Researcher: This site on a bacterial DUF1330 domain-containing protein mixes exposed hydrocarbon with both kinds of charge. How can an antibody Fv cover the greasy parts while accommodating a lysine and nearby acids?

The target sequence is MSDPTMYLIVNSTMIPGKMEQMQNYASQVTPLLLKGGGEMIARYGVVEQMNGEGGPKAIAVMKFPSGQAIKEALSTDEFKALSVLRDEAFSRVDQMICSAL

The starting Fv is VH: EVKLEESGGGLVQPGGSMKLSCAASGFPFSAFAMDWVRQSPEKGLEWVAEIESKSRNYAIHYAESVKGRFTVSRDDSKSSVYLQMNSLRAEDTGIYYCSGHVFLYWGQGTLVTVSA VL: QVVLTQSPGIMSASPGEKVTITCSASSSVRNMYWFQQKPGTSPKLWIYSDLMRASGVPARFRGSGSGTSYSLTISRMEAEDAATYYCQQLTGNLYTFGGGTKLEIK

Predicted starting complex, target first:
């Protein structure tokens, strides 16, 4: 029995003024996730938070063949080596393994 | 600034051997997979080999056209990747590029000419 | 192994023209990567997928497609876009490139 398709959902908030650093991080991390089996499904910029507080400013959705594939992609030395660059660009990054309901 | 510098190319006879080197700087080399890609007028770009990082157990992958004849290796202490080429054929002629971080980084290439 | 066939092999376009380069795969692939190469230089990773351009790539470039049929589109040709473009895919730890499309200005 194969593992079910899973989704990596990333909620993020860029630090104001750090667009170049954000683009640099995205250009480096995205190929690693694609190599790890990911497929970019959607990217959204949050235009307005209608209620609540502290929501993300951007949302990315990537499809993977399994939850294990996501765990493996996020645990590589390649991915970890980019954490300093990520922290220069974002005040918050939440990474979630999700199933389709 | 990321730099990848290939060396070791030149003229070699069919059936001969040659070893290419690539010295890297400007990024955390030991954390990233490294690749060799070659280019010729007849075939364009052709991926040759990949060696993964230590955390991926240095896993190695070869293009079918070079499997059994070429050996890729790396030395993380020298930030270097190598390509040992044996039983060379005319169709192996081309510019050999070192590339890293899923092809974000490229060297300038070194020319290998396999000719009688 | 997956074979990528690019079309056309060579083409010309005038400034401002829309350009479409195609890449056809012998079997379904998950993503298509695109590289730009100018004479005397190394290739540059240009497009990761329909949704992502590499850092510094102009917004006029767009990738699209799925399965076995992919394309790279330039909405308005610029002189600096003259180059050779290669598609590339990864299946089973094996990368393959298309044969390239040489795009010339005018």
């Amino acid at each position: 029995m194969s593992d079910p398709t899973m989704y990596l959902i990333v909620n993020s908030t860029m630090i104001p003024g750090k667009m170049e650093q954000m683009q640099n991080y995205a250009s480096q991390v995205t190929p690693l996730l694609l190599k790890g089996g990911g497929e970019m499904i959607a990217r959204y910029g949050v235009v307005e938070q209608m209620n609540g507080e502290g929501g993300p400013k951007a949302i990315a959705v990537m499809k993977f063949p399994s939850g294990q594939a996501i765990k493996e992609a996020l645990s590589t030395d390649e991915f970890k080596a980019l954490s300093v660059l990520r922290d220069e660009a974002f005040s918050r990054v939440d990474q979630m393994i999700c199933s389709a309901l | 600034e990321v730099k990848l510098e290939e060396s070791g190319g030149g003229l070699v006879q069919p059936g001969g051997s040659m070893k290419l080197s690539c010295a890297a700087s400007g990024f955390p080399f030991s954390a990233f997979a490294m690749d060799w890609v070659r280019q010729s007028p007849e075939k364009g770009l052709e991926w040759v080999a990949e060696i993964e990082s230590k955390s991926r157990n240095y896993a190695i992958h070869y293009a079918e056209s070079v499997k059994g004849r070429f050996t890729v290796s790396r030395d993380d202490s020298k930030s270097s990747v190598y390509l040992q080429m044996n039983s060379l054929r005319a169709e192996d002629t081309g510019i050999y590029y070192c590339s890293g971080h899923v092809f974000l980084y490229w060297g300038q290439g070194t020319l290998v000419t396999v000719s009688a | 192994q997956v074979v990528l066939t690019q079309s056309p092999g060579i083409m010309s376009a005038s400034p401002g023209e829309k350009v479409t380069i195609t890449c056809s795969a012998s079997s379904s692939v998950r993503n298509m990567y695109w590289f730009q190469q100018k004479p005397g230089t190394s290739p540059k990773l240009w497009i990761y997928s329909d949704l992502m351009r590499a850092s510094g790539v102009p917004a006029r470039f767009r990738g699209s497609g799925s399965g076995t049929s992919y394309s790279l589109t330039i909405s308005r040709m610029e002189a600096e876009d003259a180059a050779t473009y290669y598609c590339q895919q990864l299946t089973g730890n094996l990368y393959t490139f298309g044969g390239g499309t040489k795009l010339e200005i005018k």

Modeller: Every structure and binding outcome here is computed, not measured. H: and L: mark the heavy and light chains, each numbered sequentially, and unprefixed residues are the target's. The heavy chain initially meets Gln28, Lys35, Asp77 and Glu78, while the light chain lies over Pro31, Leu34 and the strand bearing Met40.

Researcher: Explain what alanine in place of H:Ser30 does to binding.

Modeller: It is predicted to enhance binding. Neither residue keeps a steady hold on the target from this CDR-H1 position, and elsewhere L:Met52 loses contact with Met40, so the contacts don't explain the gain. This mutant becomes the working design.

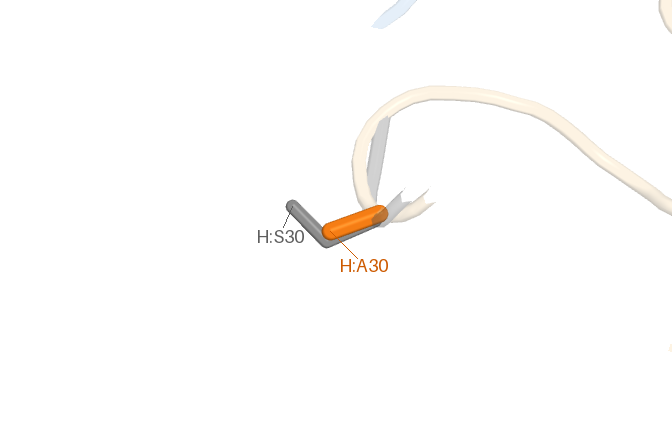
Alanine in place of H:Ser30, old side chain gray and new orange, with no target residue (blue in these close-ups) near enough to draw. Each close-up shows one of several predicted models, with close polar atoms joined by dashes; the discussion ignores those that don't recur across predictions.

Researcher: Would arginine in place of H:Ala33, with tryptophan in place of H:His101, make a stronger or weaker candidate?

Modeller: Far weaker, the prediction suggests. H:Ala33 grazes Lys35 and Glu78, while H:His101 in CDR-H3 rests against Gln28 and Leu32 and hydrogen-bonds to the Gln28 backbone. The mutant has no reliable placement on the target, so crowding by two large side chains is only a guess.

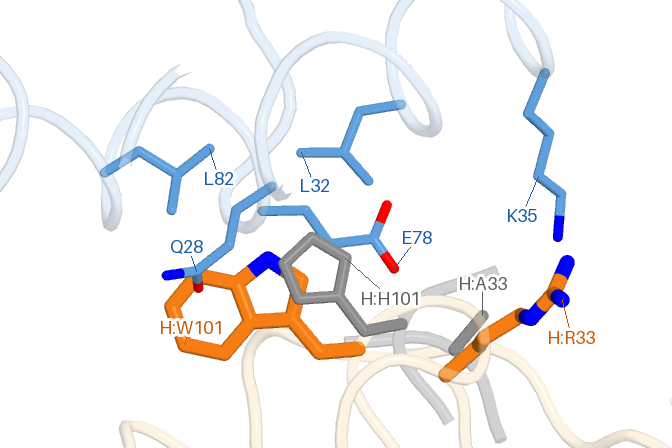
Arginine in place of H:Ala33 and tryptophan in place of H:His101, with Gln28, Leu32, Lys35 and Glu78.

Researcher: Does phenylalanine in place of H:Ala31, with glutamine in place of L:Leu90, weaken the interaction?

Modeller: Yes, the modelled interaction weakens. The phenylalanine keeps contact with Asp77 and reaches Ala81, but the alanine's backbone hydrogen bond to Glu78 disappears. In CDR-L3, glutamine lies against Lys35 as leucine does and adds a hydrogen bond to its backbone. Perhaps the lost bond outweighs these additions, though neither swap is isolated.

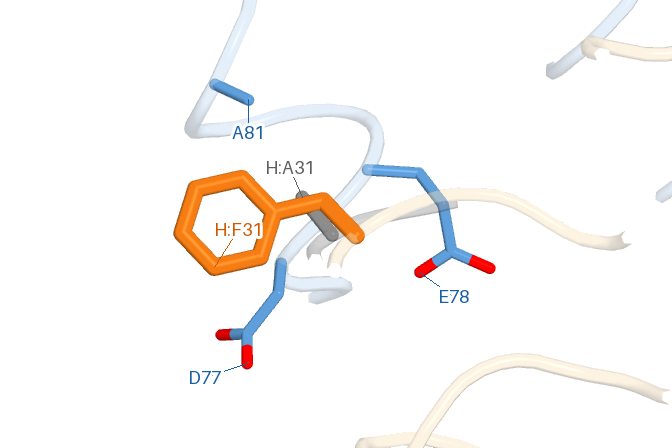
Phenylalanine in place of H:Ala31, with Asp77, Glu78 and Ala81.

Researcher: In what direction, if any, would alanine in place of H:Phe32 and leucine in place of H:Glu50 move binding?

Modeller: Downward, by prediction. The ring covers Glu78 and Ala81, whereas alanine only brushes Glu78. Leucine gives up a CDR-H2 salt bridge to Lys35 and hardly reaches it. H:Pro28 picks up Ala81, but L:Leu90 leaves Lys35. Either swap could be responsible.

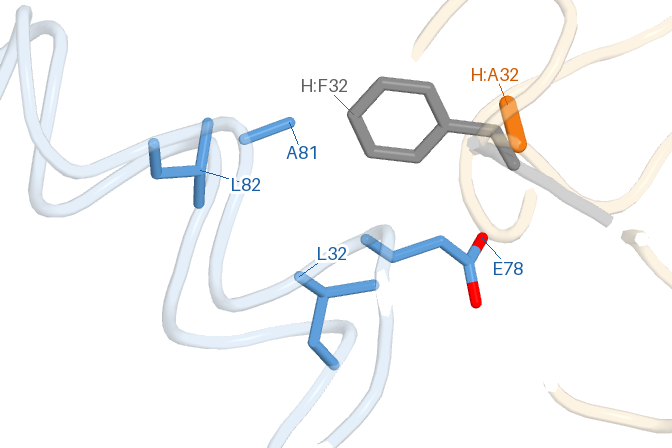
Alanine in place of H:Phe32, with Leu32, Glu78, Ala81 and Leu82.

Researcher: Report the expected outcome of isoleucine in place of both L:Met32 and L:Tyr48.

Modeller: Binding is likely improved, and both swaps join the working design. L:Met32 and its replacement make no lasting target contact. Framework residue L:Tyr48 sits against Ser27, Thr30 and Pro31, and isoleucine keeps all three while dropping a hydrogen bond to the Ser27 backbone. Compact hydrocarbon may suit this helix face, although the credit belongs to the pair.

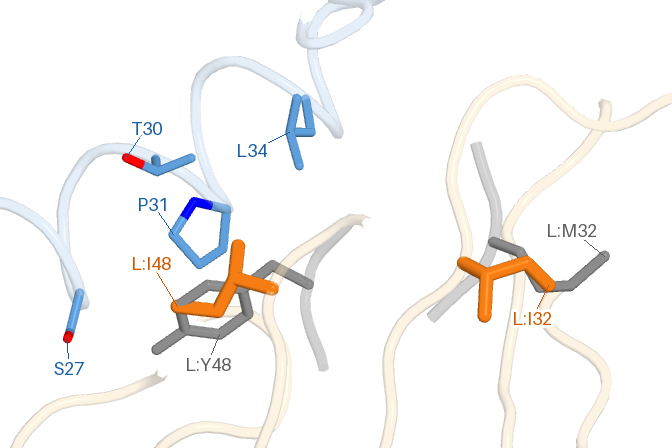
Isoleucine in place of L:Met32 and L:Tyr48, with Ser27, Thr30, Pro31 and Leu34.

Researcher: What does tyrosine in place of H:Arg56 do to binding?

Modeller: It greatly impairs predicted binding. In the working design, this CDR-H2 arginine forms a salt bridge with Glu78. Tyrosine lies against Thr76 and Glu78 without complementing the charge, and H:Ala31 loses its backbone bond to Glu78. Those losses plausibly outweigh a new bond from H:His101 to the Gln28 backbone.

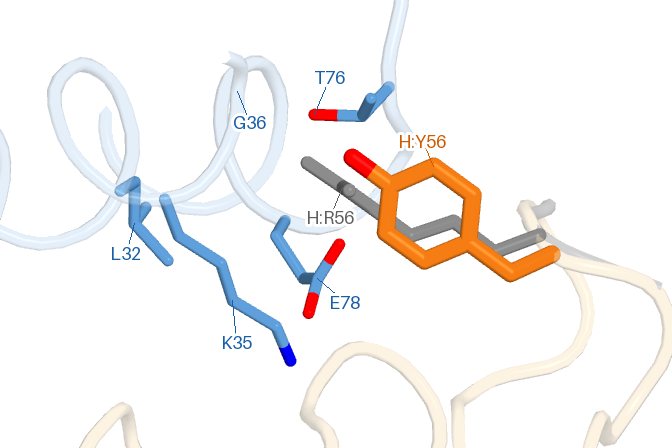
Tyrosine in place of H:Arg56, with Lys35, Thr76 and Glu78.

Researcher: Would arginine in place of H:Ala33, on its own, make a stronger or weaker candidate?

Modeller: Much weaker, it seems from the model. Where alanine fits unobtrusively, arginine gains a backbone hydrogen bond with Glu78 but brings positive charge close to Lys35. The bridge from H:Glu50 to Lys35 goes, as do hydrogen bonds from H:Ser53 to Glu78 and H:Ser55 to Asp77, though L:Tyr95 now engages Lys35. Bulk and repulsion probably disturb this polar cluster, and could account for the earlier double mutant without the tryptophan.

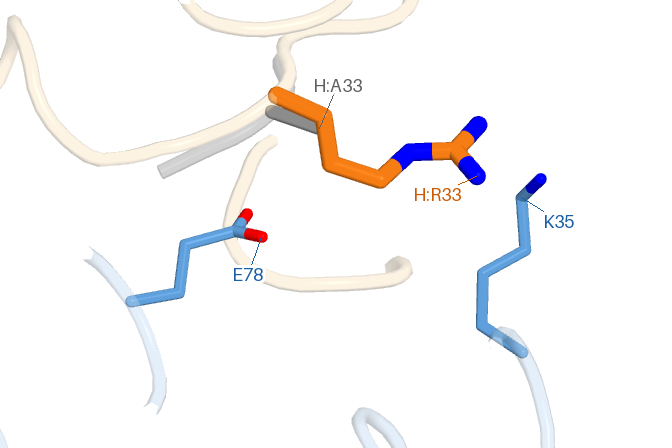
Arginine in place of H:Ala33, with Lys35 and Glu78.

Researcher: Does histidine in place of H:Ser55, with tyrosine in place of H:Val102, weaken the interaction?

Modeller: Yes, the computed interaction weakens sharply. Histidine touches Thr76 and Asp77 but lacks the serine's hydrogen bond to the Asp77 backbone. Valine rests on Pro31, while tyrosine extends to Leu32 and Lys35 and bonds to Glu78. Despite the added contact, one or both rings may be too bulky here.

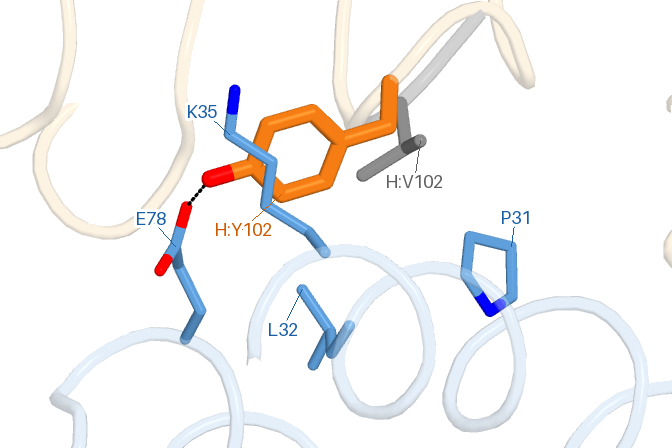
Tyrosine in place of H:Val102, with Pro31, Leu32, Lys35 and Glu78.

Researcher: Which way, if either, would glutamine in place of L:Arg30 and glutamate in place of L:Asp50 move binding?

Modeller: Upward in the prediction, so both enter the working design. The CDR-L1 arginine hydrogen-bonds to the backbones of Leu34, Gly37 and Gly38, whereas glutamine merely skims Glu39. Neither acid at L:50 holds the target. Elsewhere H:His101 gains Leu82 and shifts its bond to the Gln28 backbone, L:Leu51 gains Ala42, and H:Ser53 releases Glu78. Slight reseating may favor nonpolar packing, but the cause is uncertain.

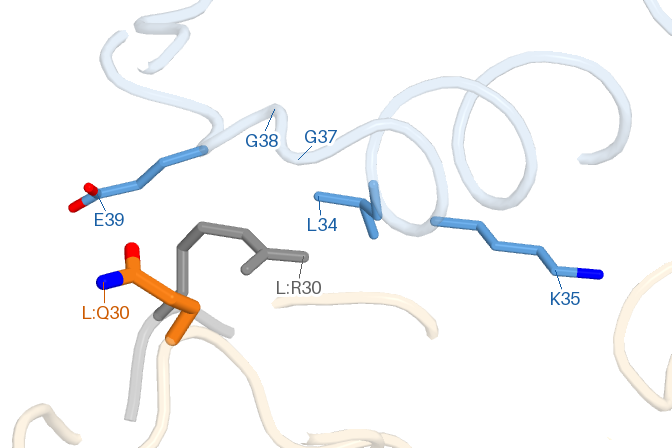
Glutamine in place of L:Arg30, with Leu34, Gly37, Gly38 and Glu39.

Researcher: What is the expected outcome of asparagine in place of H:Arg56 and serine in place of H:Tyr105?

Modeller: Binding is likely impaired. The arginine now only grazes Thr76, and asparagine only grazes Glu78. Serine loses the tyrosine's faint contact with Gln28. Elsewhere, H:Glu52 loses its bridge to Lys35 and L:Tyr33 leaves Pro31, so the damage may be indirect. Both mutants lacking H:Arg56 fare worse, but its salt bridge cannot explain this one.

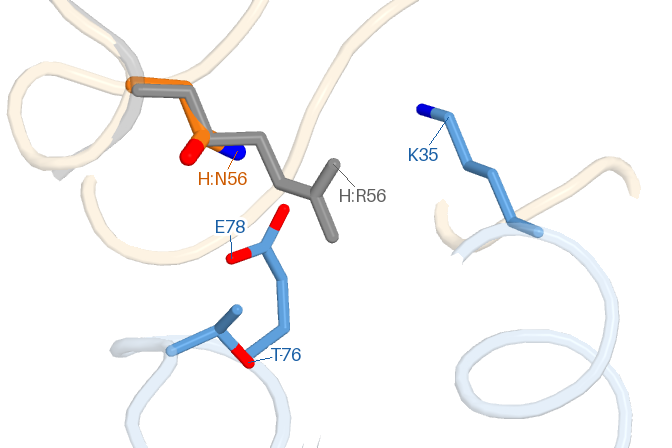
Asparagine in place of H:Arg56, with Lys35, Thr76 and Glu78.

Researcher: Explain what leucine in place of L:Arg53 does to binding.

Modeller: It leaves predicted binding about the same. Both residues just brush Ser27 from CDR-L2, so charge probably matters little at this edge. The working design keeps arginine.

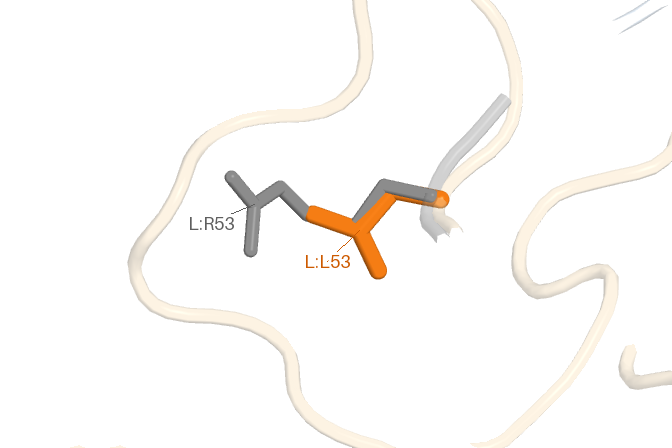
Leucine in place of L:Arg53, with no target residue near enough to draw.

Researcher: Would isoleucine in place of H:Phe32, with phenylalanine in place of L:Leu51, be a stronger or weaker candidate?

Modeller: Weaker, as modelled. Isoleucine keeps Glu78 but misses Ala81, as alanine does there. L:Leu51 fits against Met40, Ala42 and Arg43, with a backbone hydrogen bond to Arg43. Phenylalanine retains that bond and trades Ala42 for Thr30 and Leu34, while L:Tyr33 loses Leu34 and L:Met52 loses Arg43. The ring may displace its neighbors, though either swap could carry the cost.

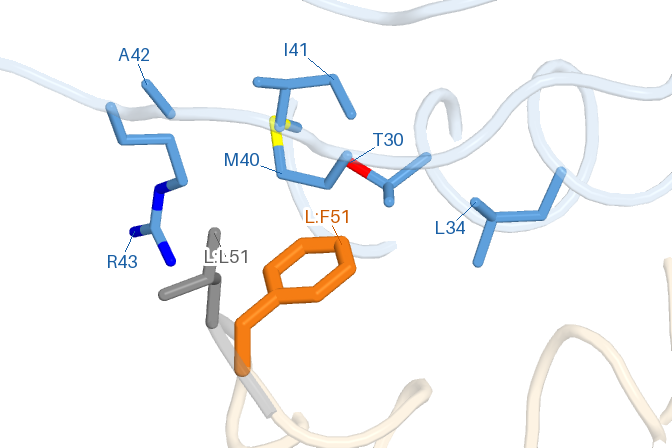
Phenylalanine in place of L:Leu51, with Thr30, Leu34, Met40, Ala42 and Arg43.

Researcher: Does asparagine in place of H:Ser55, with tryptophan in place of L:Tyr33, weaken the interaction?

Modeller: Yes, a large weakening is predicted. Asparagine still meets Asp77, and tryptophan still covers Pro31 and Leu34. L:Leu51 loses Ala42, but other contacts appear, so the size of the drop is unexplained. Both mutants enlarging H:Ser55 fare badly, though each carries another swap.

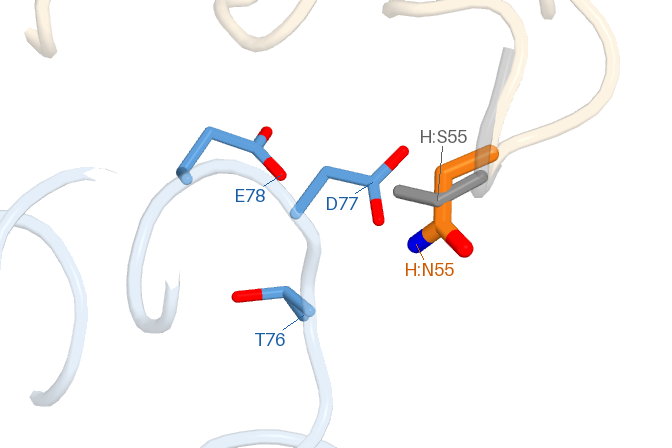
Asparagine in place of H:Ser55, with Thr76, Asp77 and Glu78.

Researcher: In what direction, if any, would tyrosine in place of H:Glu50 move binding?

Modeller: Predicted binding stays roughly put, and the working design keeps glutamate. Tyrosine exchanges the salt bridge for packing against Lys35, whose long hydrocarbon stem can support a ring. That packing may compensate, whereas the earlier leucine scarcely reaches the lysine.

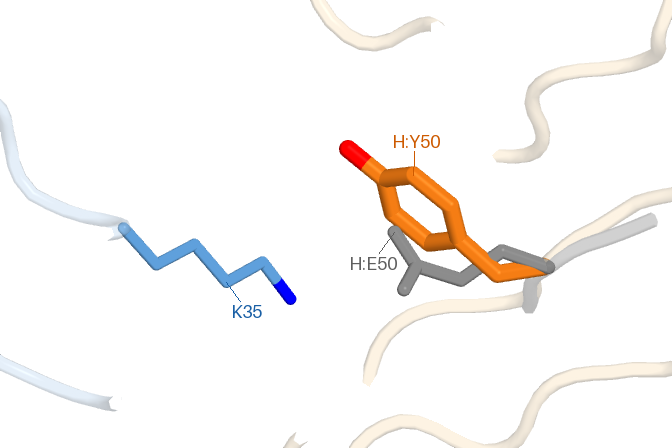
Tyrosine in place of H:Glu50, with Lys35.

Researcher: Report the expected outcome of phenylalanine in place of L:Met52.

Modeller: Binding is likely impaired. Both CDR-L2 side chains contact Ala26, Thr30 and Arg43. However, L:Tyr33 loses Leu34, and H:His101 loses Leu82 and shifts its bond off the Gln28 backbone, while H:Ser53 regains Glu78. A rigid ring may seat the Fv less well than flexible methionine.

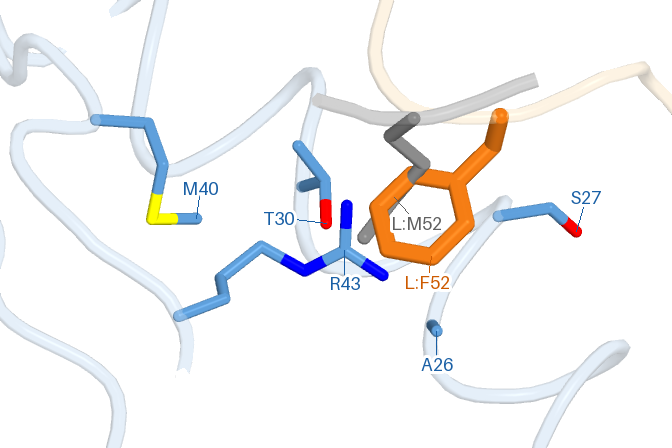
Phenylalanine in place of L:Met52, with Ala26, Thr30, Met40 and Arg43.

Researcher: Which design comes out best overall?

Modeller: The working design carrying H:Ala30, L:Gln30, L:Ile32, L:Ile48 and L:Glu50. It is predicted to bind far better than the start, with a confidently modelled interface.

Its sequence is VH: EVKLEESGGGLVQPGGSMKLSCAASGFPFAAFAMDWVRQSPEKGLEWVAEIESKSRNYAIHYAESVKGRFTVSRDDSKSSVYLQMNSLRAEDTGIYYCSGHVFLYWGQGTLVTVSA VL: QVVLTQSPGIMSASPGEKVTITCSASSSVQNIYWFQQKPGTSPKLWIISELMRASGVPARFRGSGSGTSYSLTISRMEAEDAATYYCQQLTGNLYTFGGGTKLEIK

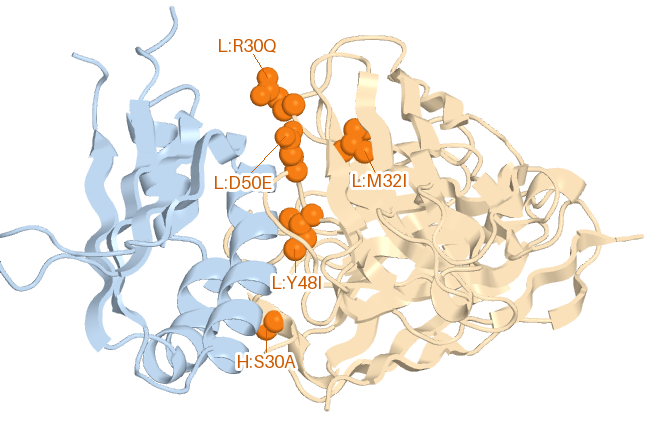
The whole final complex, target pale blue and binder pale orange, with side chains that differ from the start as orange spheres.

Researcher: What does this target want from a binder?

Modeller: The predictions favor moderately sized, mostly nonpolar side chains over the helix and strand: L:Ile48, H:Val102 and L:Tyr33 around Pro31, and L:Leu51 and L:Met52 toward Arg43. H:His101 supplies both packing and a hydrogen bond at Gln28. Lys35 is met by H:Glu50, H:Glu52 and L:Leu90, with tyrosine an equivalent at H:50.

Near Asp77 and Glu78, they favor keeping the backbone bond from H:Ala31, the ring of H:Phe32, a small H:Ser55 and H:Arg56, though only the last is changed in isolation. They disfavor a bulky positive residue at H:33 beside Lys35, a ring at L:52, and enlarging side chains merely to add contacts.